The target is cytochrome C from Siphonobacter, possibly one domain of the full protein: MNKTLLPLLGLVAALFVGTDASAQSKTDPPAEIKALLEKNICLTCHKVNERLVGPAYTDVAKKKYKPEQIVELIYKPKPSNWPGYPPMAPMTQVPKEDAMKIAKWIVSLNAPAKKK

The starting design is a 79-residue minibinder: SEEERIRRFFKRAVREIRRFLKSGDYSEEAKERLIEKILRRAAKLNLSREKKGYLFLFLQAVAMPDEEYLEGVAESAGV

The predicted pose of the binder on its target:
């Protein structure tokens, strides 16, 4: 009885529309990653596929960093990597586990969809 | 006029942060006072997402005092 009511309301419209043929849009992060980006205040300065205050995550992916490099840059940003943008603040409060998950997702934005 | 109020807010915030950096008093109490003052003023404004992003960067200049960082943010923000 307790397992049916809450998930039902959120599921109906979003599942079939947000994830189907528009899947060529890797711009929408998975729900877990979106929650991490919100929790760690990343979306205040970043968008997935266009500039806001900082570079788009797709532009970060084009740099072909490894996940560990992105984690390091979250904690110790190098503003010279991004001329024309403000310096990013060191995000020392982000848990390493969160940073690694976000970093792996960013790297995945550069992977060709046909690879599997 | 709201655009003018927002512009004045950021210019004032940068001036106050520069003064804070020159003061040499980087105690947590001094940081918290300045951050709270800036946030109280920001709460009176309708800041866009982009302006909130710059606000965040400026507050980080108080939390982690660094003149080069502050001036880089200010240059990008046009203040």
């Amino acid at each position: 009885m307790n397992k049916t009511l809450l998930p039902l309301l959120g599921l109906v419209a979003a599942l079939f529309v947000g994830t189907d043929a528009s899947a060529q849009s890797k711009t929408d992060p998975p729900a877990e990653i979106k929650a991490l980006l919100e929790k760690n205040i990343c979306l205040t300065c970043h968008k997935v596929n266009e500039r806001l205050v900082g570079p788009a995550y797709t532009d970060v992916a084009k740099k072909k960093y490894k996940p560990e490099q992105i984690v390091e840059l979250i904690y110790k940003p190098k503003p010279s990597n991004w001329p024309g943008y403000p310096p990013m603040a060191p995000m020392t409060q982000v848990p390493k586990e969160d940073a690694m998950k976000i970093a792996k997702w960013i790297v995945s934005l550069n992977a060709p969809a046909k690879k599997k | 006029s709201e655009e003018e109020r927002i512009r004045r807010f950021f210019k004032r915030a940068v001036r106050e942060i520069r003064r804070f950096l020159k003061s040499g008093d980087y105690s947590e109490e001094a940081k918290e006072r300045l951050i709270e003052k800036i946030l109280r003023r920001a709460a009176k404004l309708n800041l866009s997402r982009e302006k909130k992003g710059y606000l965040f960067l400026f507050l980080q200049a108080v939390a982690m005092p660094d003149e080069e960082y502050l001036e880089g943010v200010a240059e990008s923000a046009g203040v």

The site consists of target loops, including a stretch from L43 to V53 and a proline-rich stretch around P86 to M91. The binder's third helix reaches both. Its R49 hydrogen-bonds to the backbone of target L43 and H46 and packs against target K47 and L52, despite sharing the lysine's positive charge. Binder Y54, F56, L57 and Q60 follow along that helix, while M64 in the next loop and Y69, V73 and S76 in the fourth helix lie against the proline-rich stretch.

All structures and binding outcomes here are computed predictions, and none comes from an assay. Each step makes substitutions in the binder and compares the result with the working design, the best one up to that point.

## Step 1

R49V/M64L/Y69A changes the arginine that bonds to the target backbone, the methionine on target P90 and the tyrosine on target P87 and A89. Predicted affinity falls sharply, and the model finds no reliable placement for the variant. Valine cannot make arginine's side-chain hydrogen bonds and alanine covers little surface, so either could contribute. The starting design remains the working design.

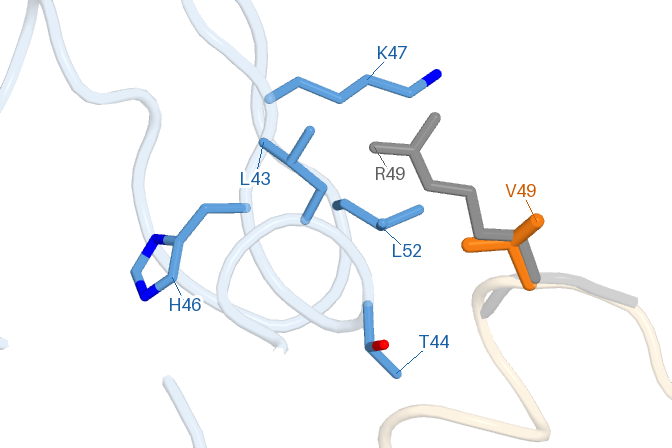
R49V, overlaid on the earlier pose, near target L43, H46 and K47, with the old side chain gray, the new one orange and target residues blue. Throughout, dashed lines are the polar contacts of just the one model drawn; the text goes by what most predictions agree on, which may be fewer bonds.

## Step 2

R49I/K52Y/F56M replaces the same arginine, a lysine that grazes target T44, and the phenylalanine against target M91. By the model, this variant is much less likely to bind, and its position is uncertain. Isoleucine has no polar group to offer the target's backbone, although the other substitutions may matter as much.

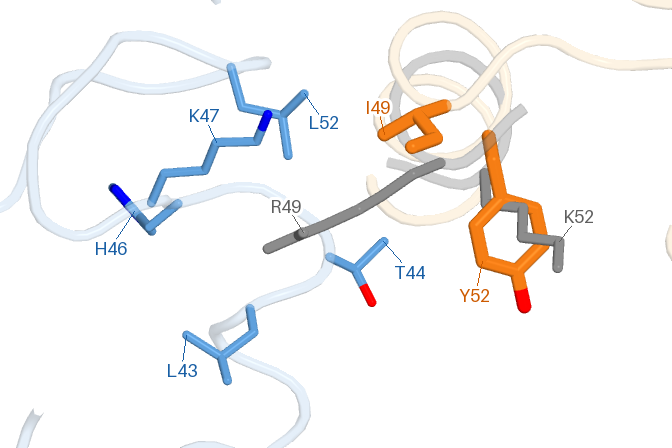
R49I/K52Y beside target L43, T44, H46, K47 and L52.

## Step 3

In E32Q/E50S/S76F, binder E32 has no steady contact, E50 brushes target L52 and V53, and S76 rests on target P86. Predicted affinity increases, and this becomes the working design.

F76 spreads across target G84, Y85 and P86, and binder F56 adds a contact with target I41. Q32 and S50 engage the target no more than their predecessors. A flat aromatic ring suits exposed glycine backbone and proline rings, making S76F the likeliest contributor, though it is not tested alone.

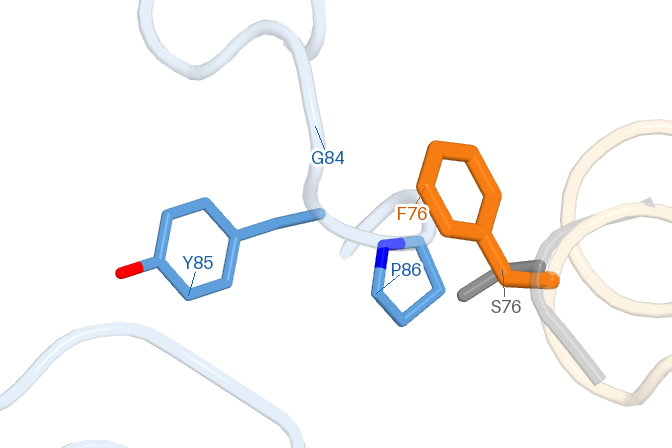
S76F with target G84, Y85 and P86.

## Step 4

I35K/S50L/F56L alters an isoleucine with no steady contact, the serine at the edge of target L52 and V53, and the ring on target I41 and M91. Predicted affinity decreases. The binder shifts: L50 packs against target L52 and V53, while L56 trades the old partners for target T44. The added packing apparently fails to make up for what is lost.

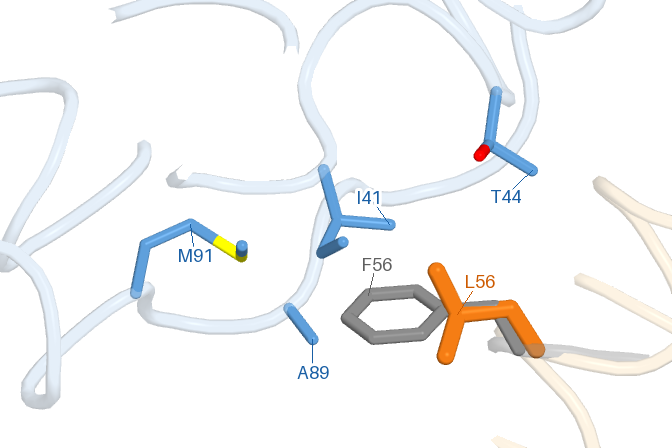
F56L among target I41, T44, A89 and M91.

## Step 5

F56R/L57M/F76L changes the residues on target I41 and M91, on P86, and on G84 to P86, respectively. There is a large drop in predicted affinity, with no dependable binding geometry. Both rings are gone, and putting a charged arginine beside nonpolar side chains is probably unfavorable.

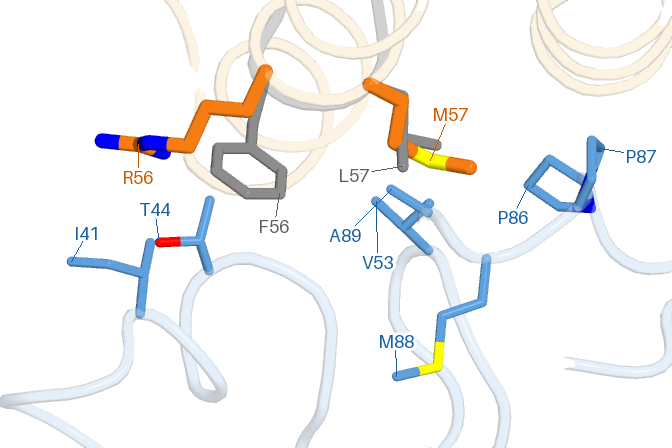
F56R/L57M, overlaid on the earlier pose, near target I41, V53 and P86.

## Step 6

R49K/F56L/F76L looks chemically conservative, exchanging the backbone-bonding arginine and the rings on target I41/M91 and G84 to P86 for related side chains. Predicted affinity falls steeply, and no clear pose emerges. Lysine keeps the charge but lacks arginine's broad hydrogen-bonding head, and leucine is nonpolar without being flat. Shape may therefore matter as much as chemical class.

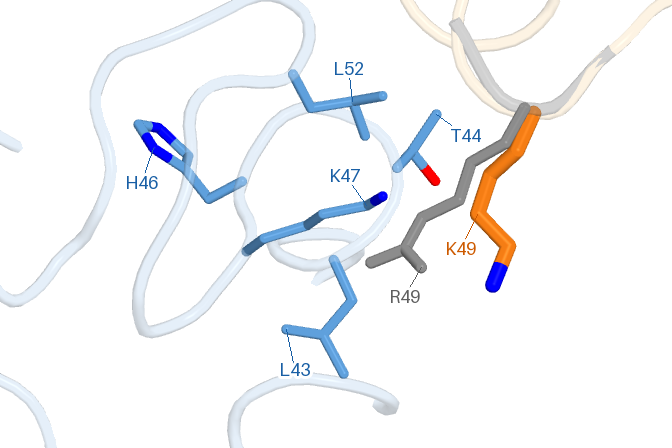
R49K, overlaid on the earlier pose, near target L43, H46 and K47.

## Step 7

R49Y/G72Y/F76I replaces the arginine at target L43 and H46, a glycine just touching target P87, and the ring over target G84 to P86. The model rates the variant far less likely to bind and cannot place it reliably. Besides the loss of established contacts, a tyrosine in glycine's small space could crowd the interface.

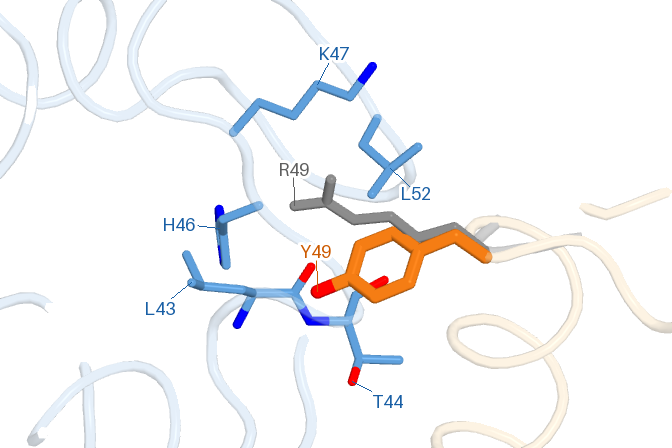
R49Y, overlaid on the earlier pose, beside target L43, H46 and L52.

## Step 8

R49W/F56M/G72Y changes that arginine and glycine again, along with the ring on target I41 and M91. Predicted affinity decreases greatly, and the complex is poorly defined. Keeping binder F76 is not enough here. Tryptophan offers plenty of surface but probably cannot reproduce arginine's hydrogen bonds.

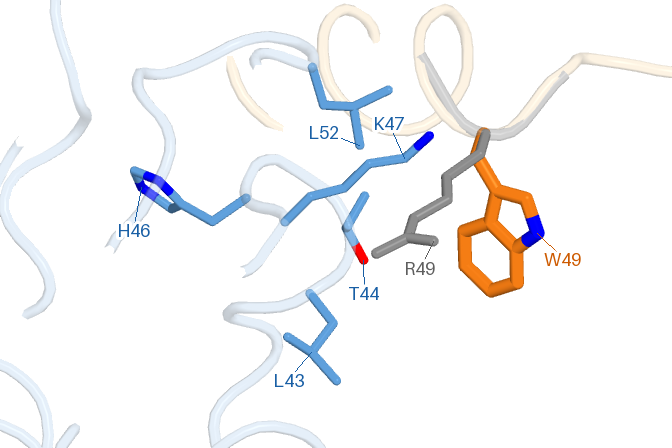
R49W, overlaid on the earlier pose, beside target H46, K47 and L52.

## Step 9

Y54L/F56W/L57K concentrates on the third helix, where Y54 touches target V53 and P86, F56 touches target I41 and M91, and L57 touches target P86. The predicted loss of affinity is large, with no trustworthy pose to inspect. Burying a lysine against proline could be costly, and the resized side chains at 54 and 56 may fit poorly.

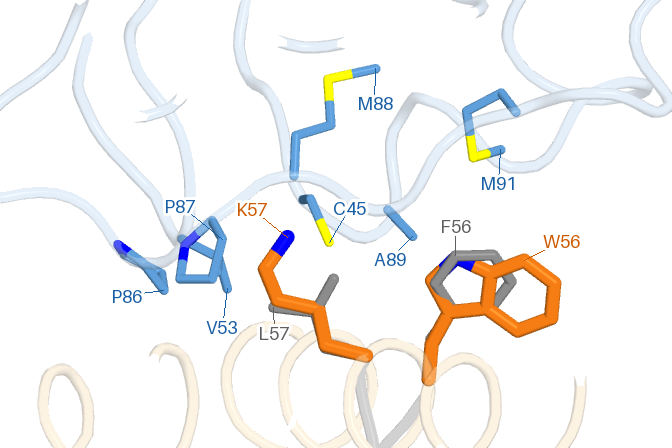
F56W/L57K, overlaid on the earlier pose, near target V53, P86 and M91.

## Step 10

R49E/L57M/F76S reverses the charge beside target K47, changes the leucine on target P86, and returns the residue over target G84 to P86 to serine. Predicted affinity falls a long way.

E49 forms a salt bridge with target K47 but loses the backbone hydrogen bonds. M57 reaches target C45, V53 and P86, while S76 touches only P86. Binder F56 loses target M91 and gains T44, and binder M64 leaves target P90. The charge pair seems a poor trade for these losses.

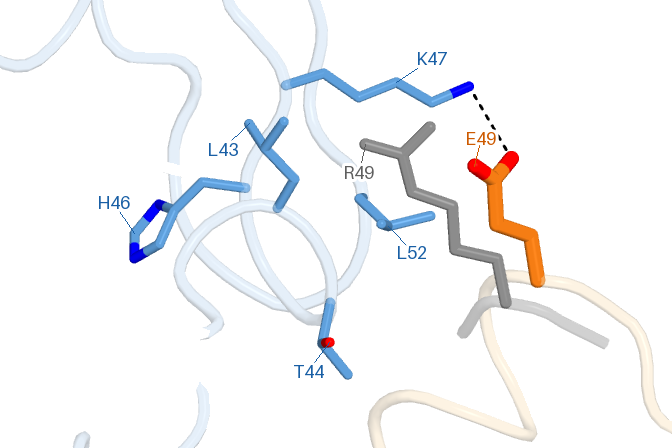
R49E with target L43, H46, K47 and L52.

## Step 11

Y54F/G72V/F76M removes the hydroxyl from the tyrosine on target V53 and P86, enlarges the glycine near target P87, and replaces the ring over target G84 to P86. Binding becomes much less likely in the model, which settles on no firm arrangement. Crowding at 72 and loss of the ring at 76 are both plausible causes, so this says little about the hydroxyl.

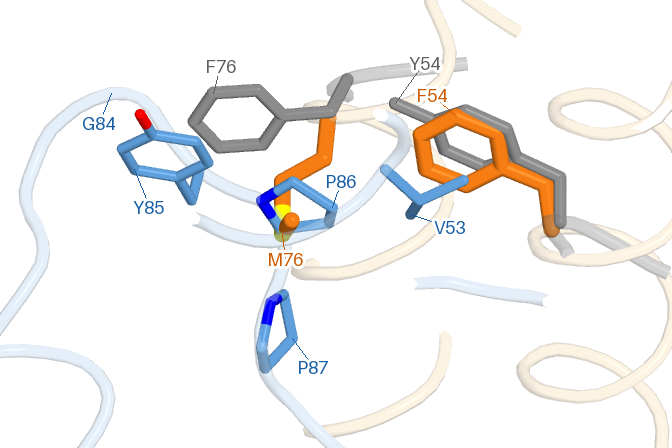
F76M and Y54F, overlaid on the earlier pose, near target V53, G84 and P86.

## Step 12

R49M/F56Y/Y69L alters the backbone-bonding arginine and the rings on target I41/M91 and P87/A89. Predicted affinity drops markedly. In a shifted pose, M49 retains only target L52, Y56 touches target I41 and T44, and L69 keeps the tyrosine's partners. Binder L57 slides from target P86 to A89. Methionine appears to mimic arginine's nonpolar stem without replacing the bonds made by its tip.

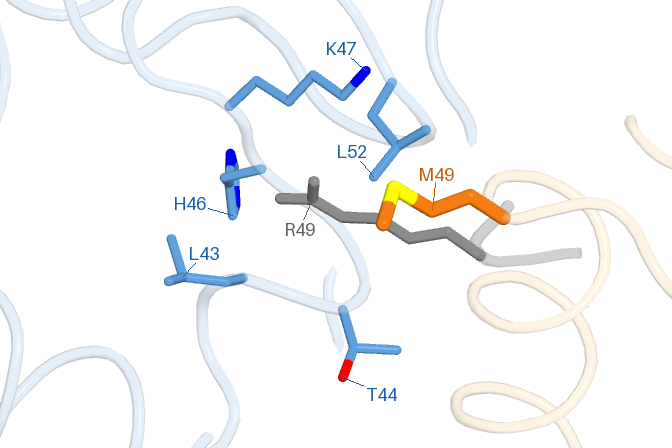
R49M with target L43, H46, K47 and L52.

## Step 13

Q32E/R49E/F76S changes a glutamine with no steady contact, the arginine beside target K47, and the ring over target G84 to P86. Predicted affinity decreases. E49 pairs with target K47 and packs on L52, again without the backbone bonds, and S76 covers only target P86. The loss is smaller than in step 10, which hints that L57M is costly there, although position 32 also differs.

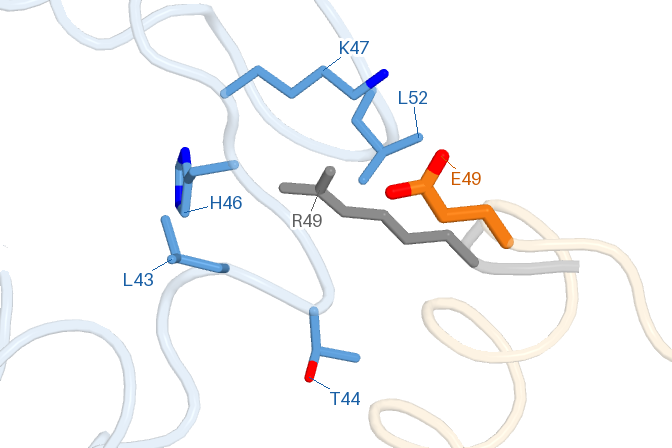
R49E near target H46, K47 and L52.

## Step 14

I35K/M64Q/D66N replaces the loop methionine on target P90 and two residues without steady contacts, I35 and D66. Predicted affinity rises, and the variant takes over as the working design.

Q64 still packs on target P90 and adds a hydrogen bond to its backbone. Proline has no backbone NH, but its carbonyl can accept a bond from a glutamine amide. This is the most visible explanation, though K35 and N66, still without steady contacts, could help indirectly.

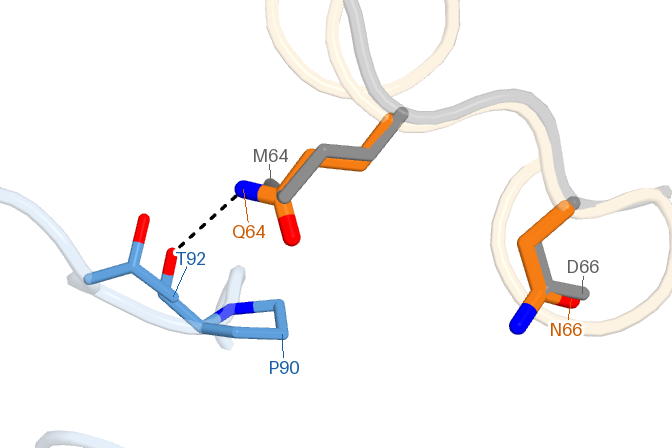
M64Q/D66N near target P90 and T92.

## Step 15

Q32E/F56L/A63D changes the ring on target I41 and M91 and two residues that make no lasting contact. The variant is less likely to bind, by the model. As in step 4, L56 touches target T44 in place of I41 and M91, while E32 and D63 find no steady partner. The repeat suggests that leucine cannot span the same patch, though the added negative charges may also count.

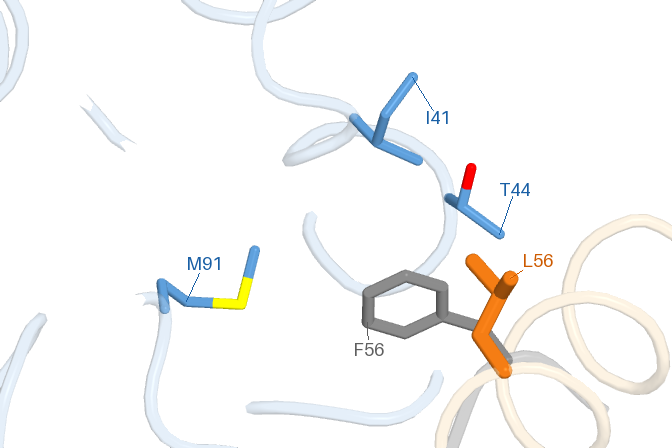
F56L with target I41, T44 and M91.

## Step 16

F56L/A63D/Y69L repeats the substitutions at the ring on target I41 and M91 and the noncontacting alanine, and adds one at the tyrosine on target P87 and A89. Predicted affinity falls heavily. L56 again meets target T44. L69 keeps its partners, but binder L57 loses target P86, as in step 12, which also contains Y69L. The tyrosine may help seat the binder, although position 32 also differs from the milder step 15.

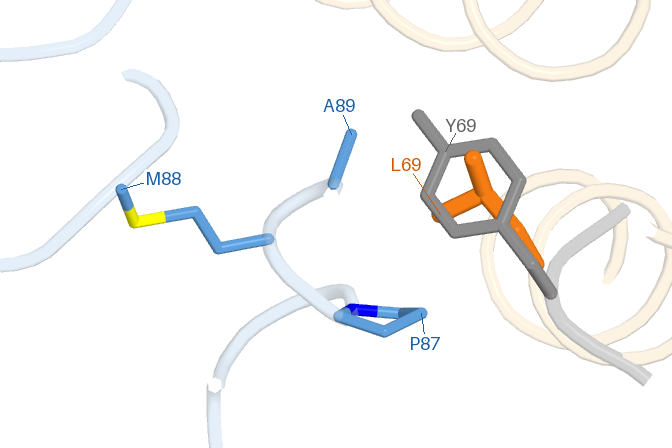
Y69L near target P87, M88 and A89, with the old binder overlaid on the new pose.

## Step 17

Y54L/Q60Y/F76M replaces the tyrosine on target V53 and P86, the glutamine on target A89, and the ring over target G84 to P86. The model predicts far weaker binding and gives no reliable pose. Both aromatics flanking target P86 are lost, and a new one at 60 apparently cannot compensate.

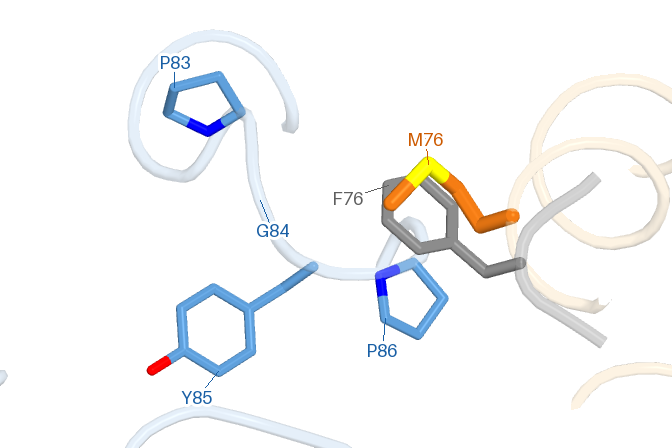
F76M, overlaid on the earlier pose, near target G84, Y85 and P86.

## Step 18

F56I/Q64Y/F76N changes the rings on target I41/M91 and G84 to P86, plus the glutamine bonded to target P90. Predicted affinity decreases substantially, leaving the placement uncertain. Isoleucine and asparagine offer less packing surface, and tyrosine probably cannot reproduce the glutamine's bond geometry.

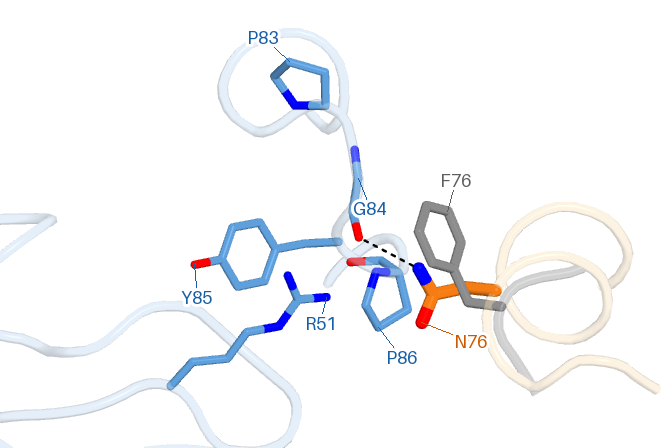
F76N near target P83, G84, Y85 and P86.

## Step 19

F56S/Q64I/F76M changes the same positions, facing target I41/M91, P90 and G84 to P86. Predicted affinity is much lower, and no convincing complex forms in the model. Serine is probably too small for its patch and isoleucine's side chain cannot hydrogen-bond, but their effects cannot be separated from that of F76M.

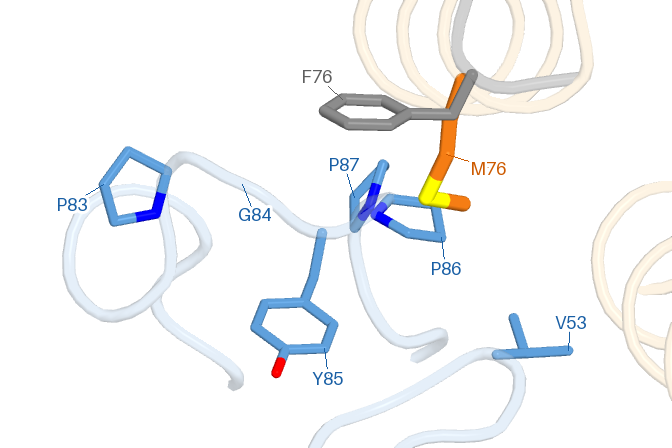
F76M, overlaid on the earlier pose, beside target G84, Y85 and P86.

## The resulting design

The best design overall comes from step 14: SEEERIRRFFKRAVREIRRFLKSGDYSEEAKQRLKEKILRRAAKLNLSRSKKGYLFLFLQAVAQPNEEYLEGVAEFAGV

It carries E32Q/E50S/S76F and I35K/M64Q/D66N. Its predicted affinity is far higher than that of the starting design, and the model is confident in its interface.

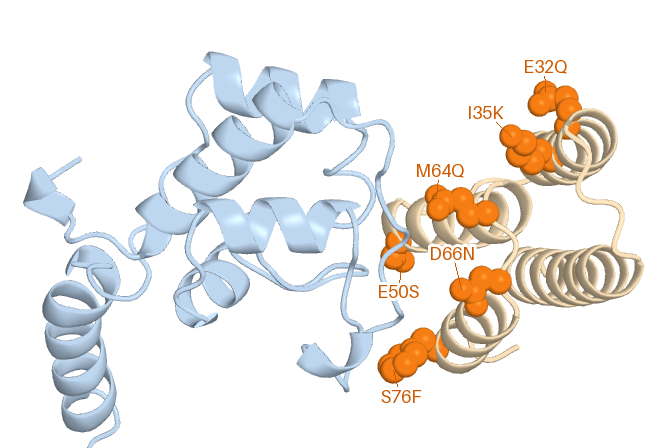
The whole final complex, with the target pale blue, the binder pale orange and side chains that differ from the start as orange spheres.

## What this target wants

The predictions favor nonpolar packing along the target's loops, with hydrogen bonds to exposed backbone on either side. At binder position 49 they favor arginine, which bonds to target L43 and H46 despite the nearby K47. At 64 they favor glutamine, which both packs on and bonds to target P90.

The favored packing comes largely from binder aromatics: F76 over target G84 to P86, F56 on I41 and M91, Y54 on V53 and P86, and Y69 on P87 and A89. Binder L57, Q60 and V73 fill in against target P86, A89 and P87, respectively.

The predictions argue against trading those rings for smaller or flexible side chains, enlarging binder G72, placing charges at 56 or 57, or giving up the backbone bonds at 49 for a salt bridge. Because every step combines substitutions, these preferences are inferences from patterns, best supported at the often-varied positions 49, 56 and 76.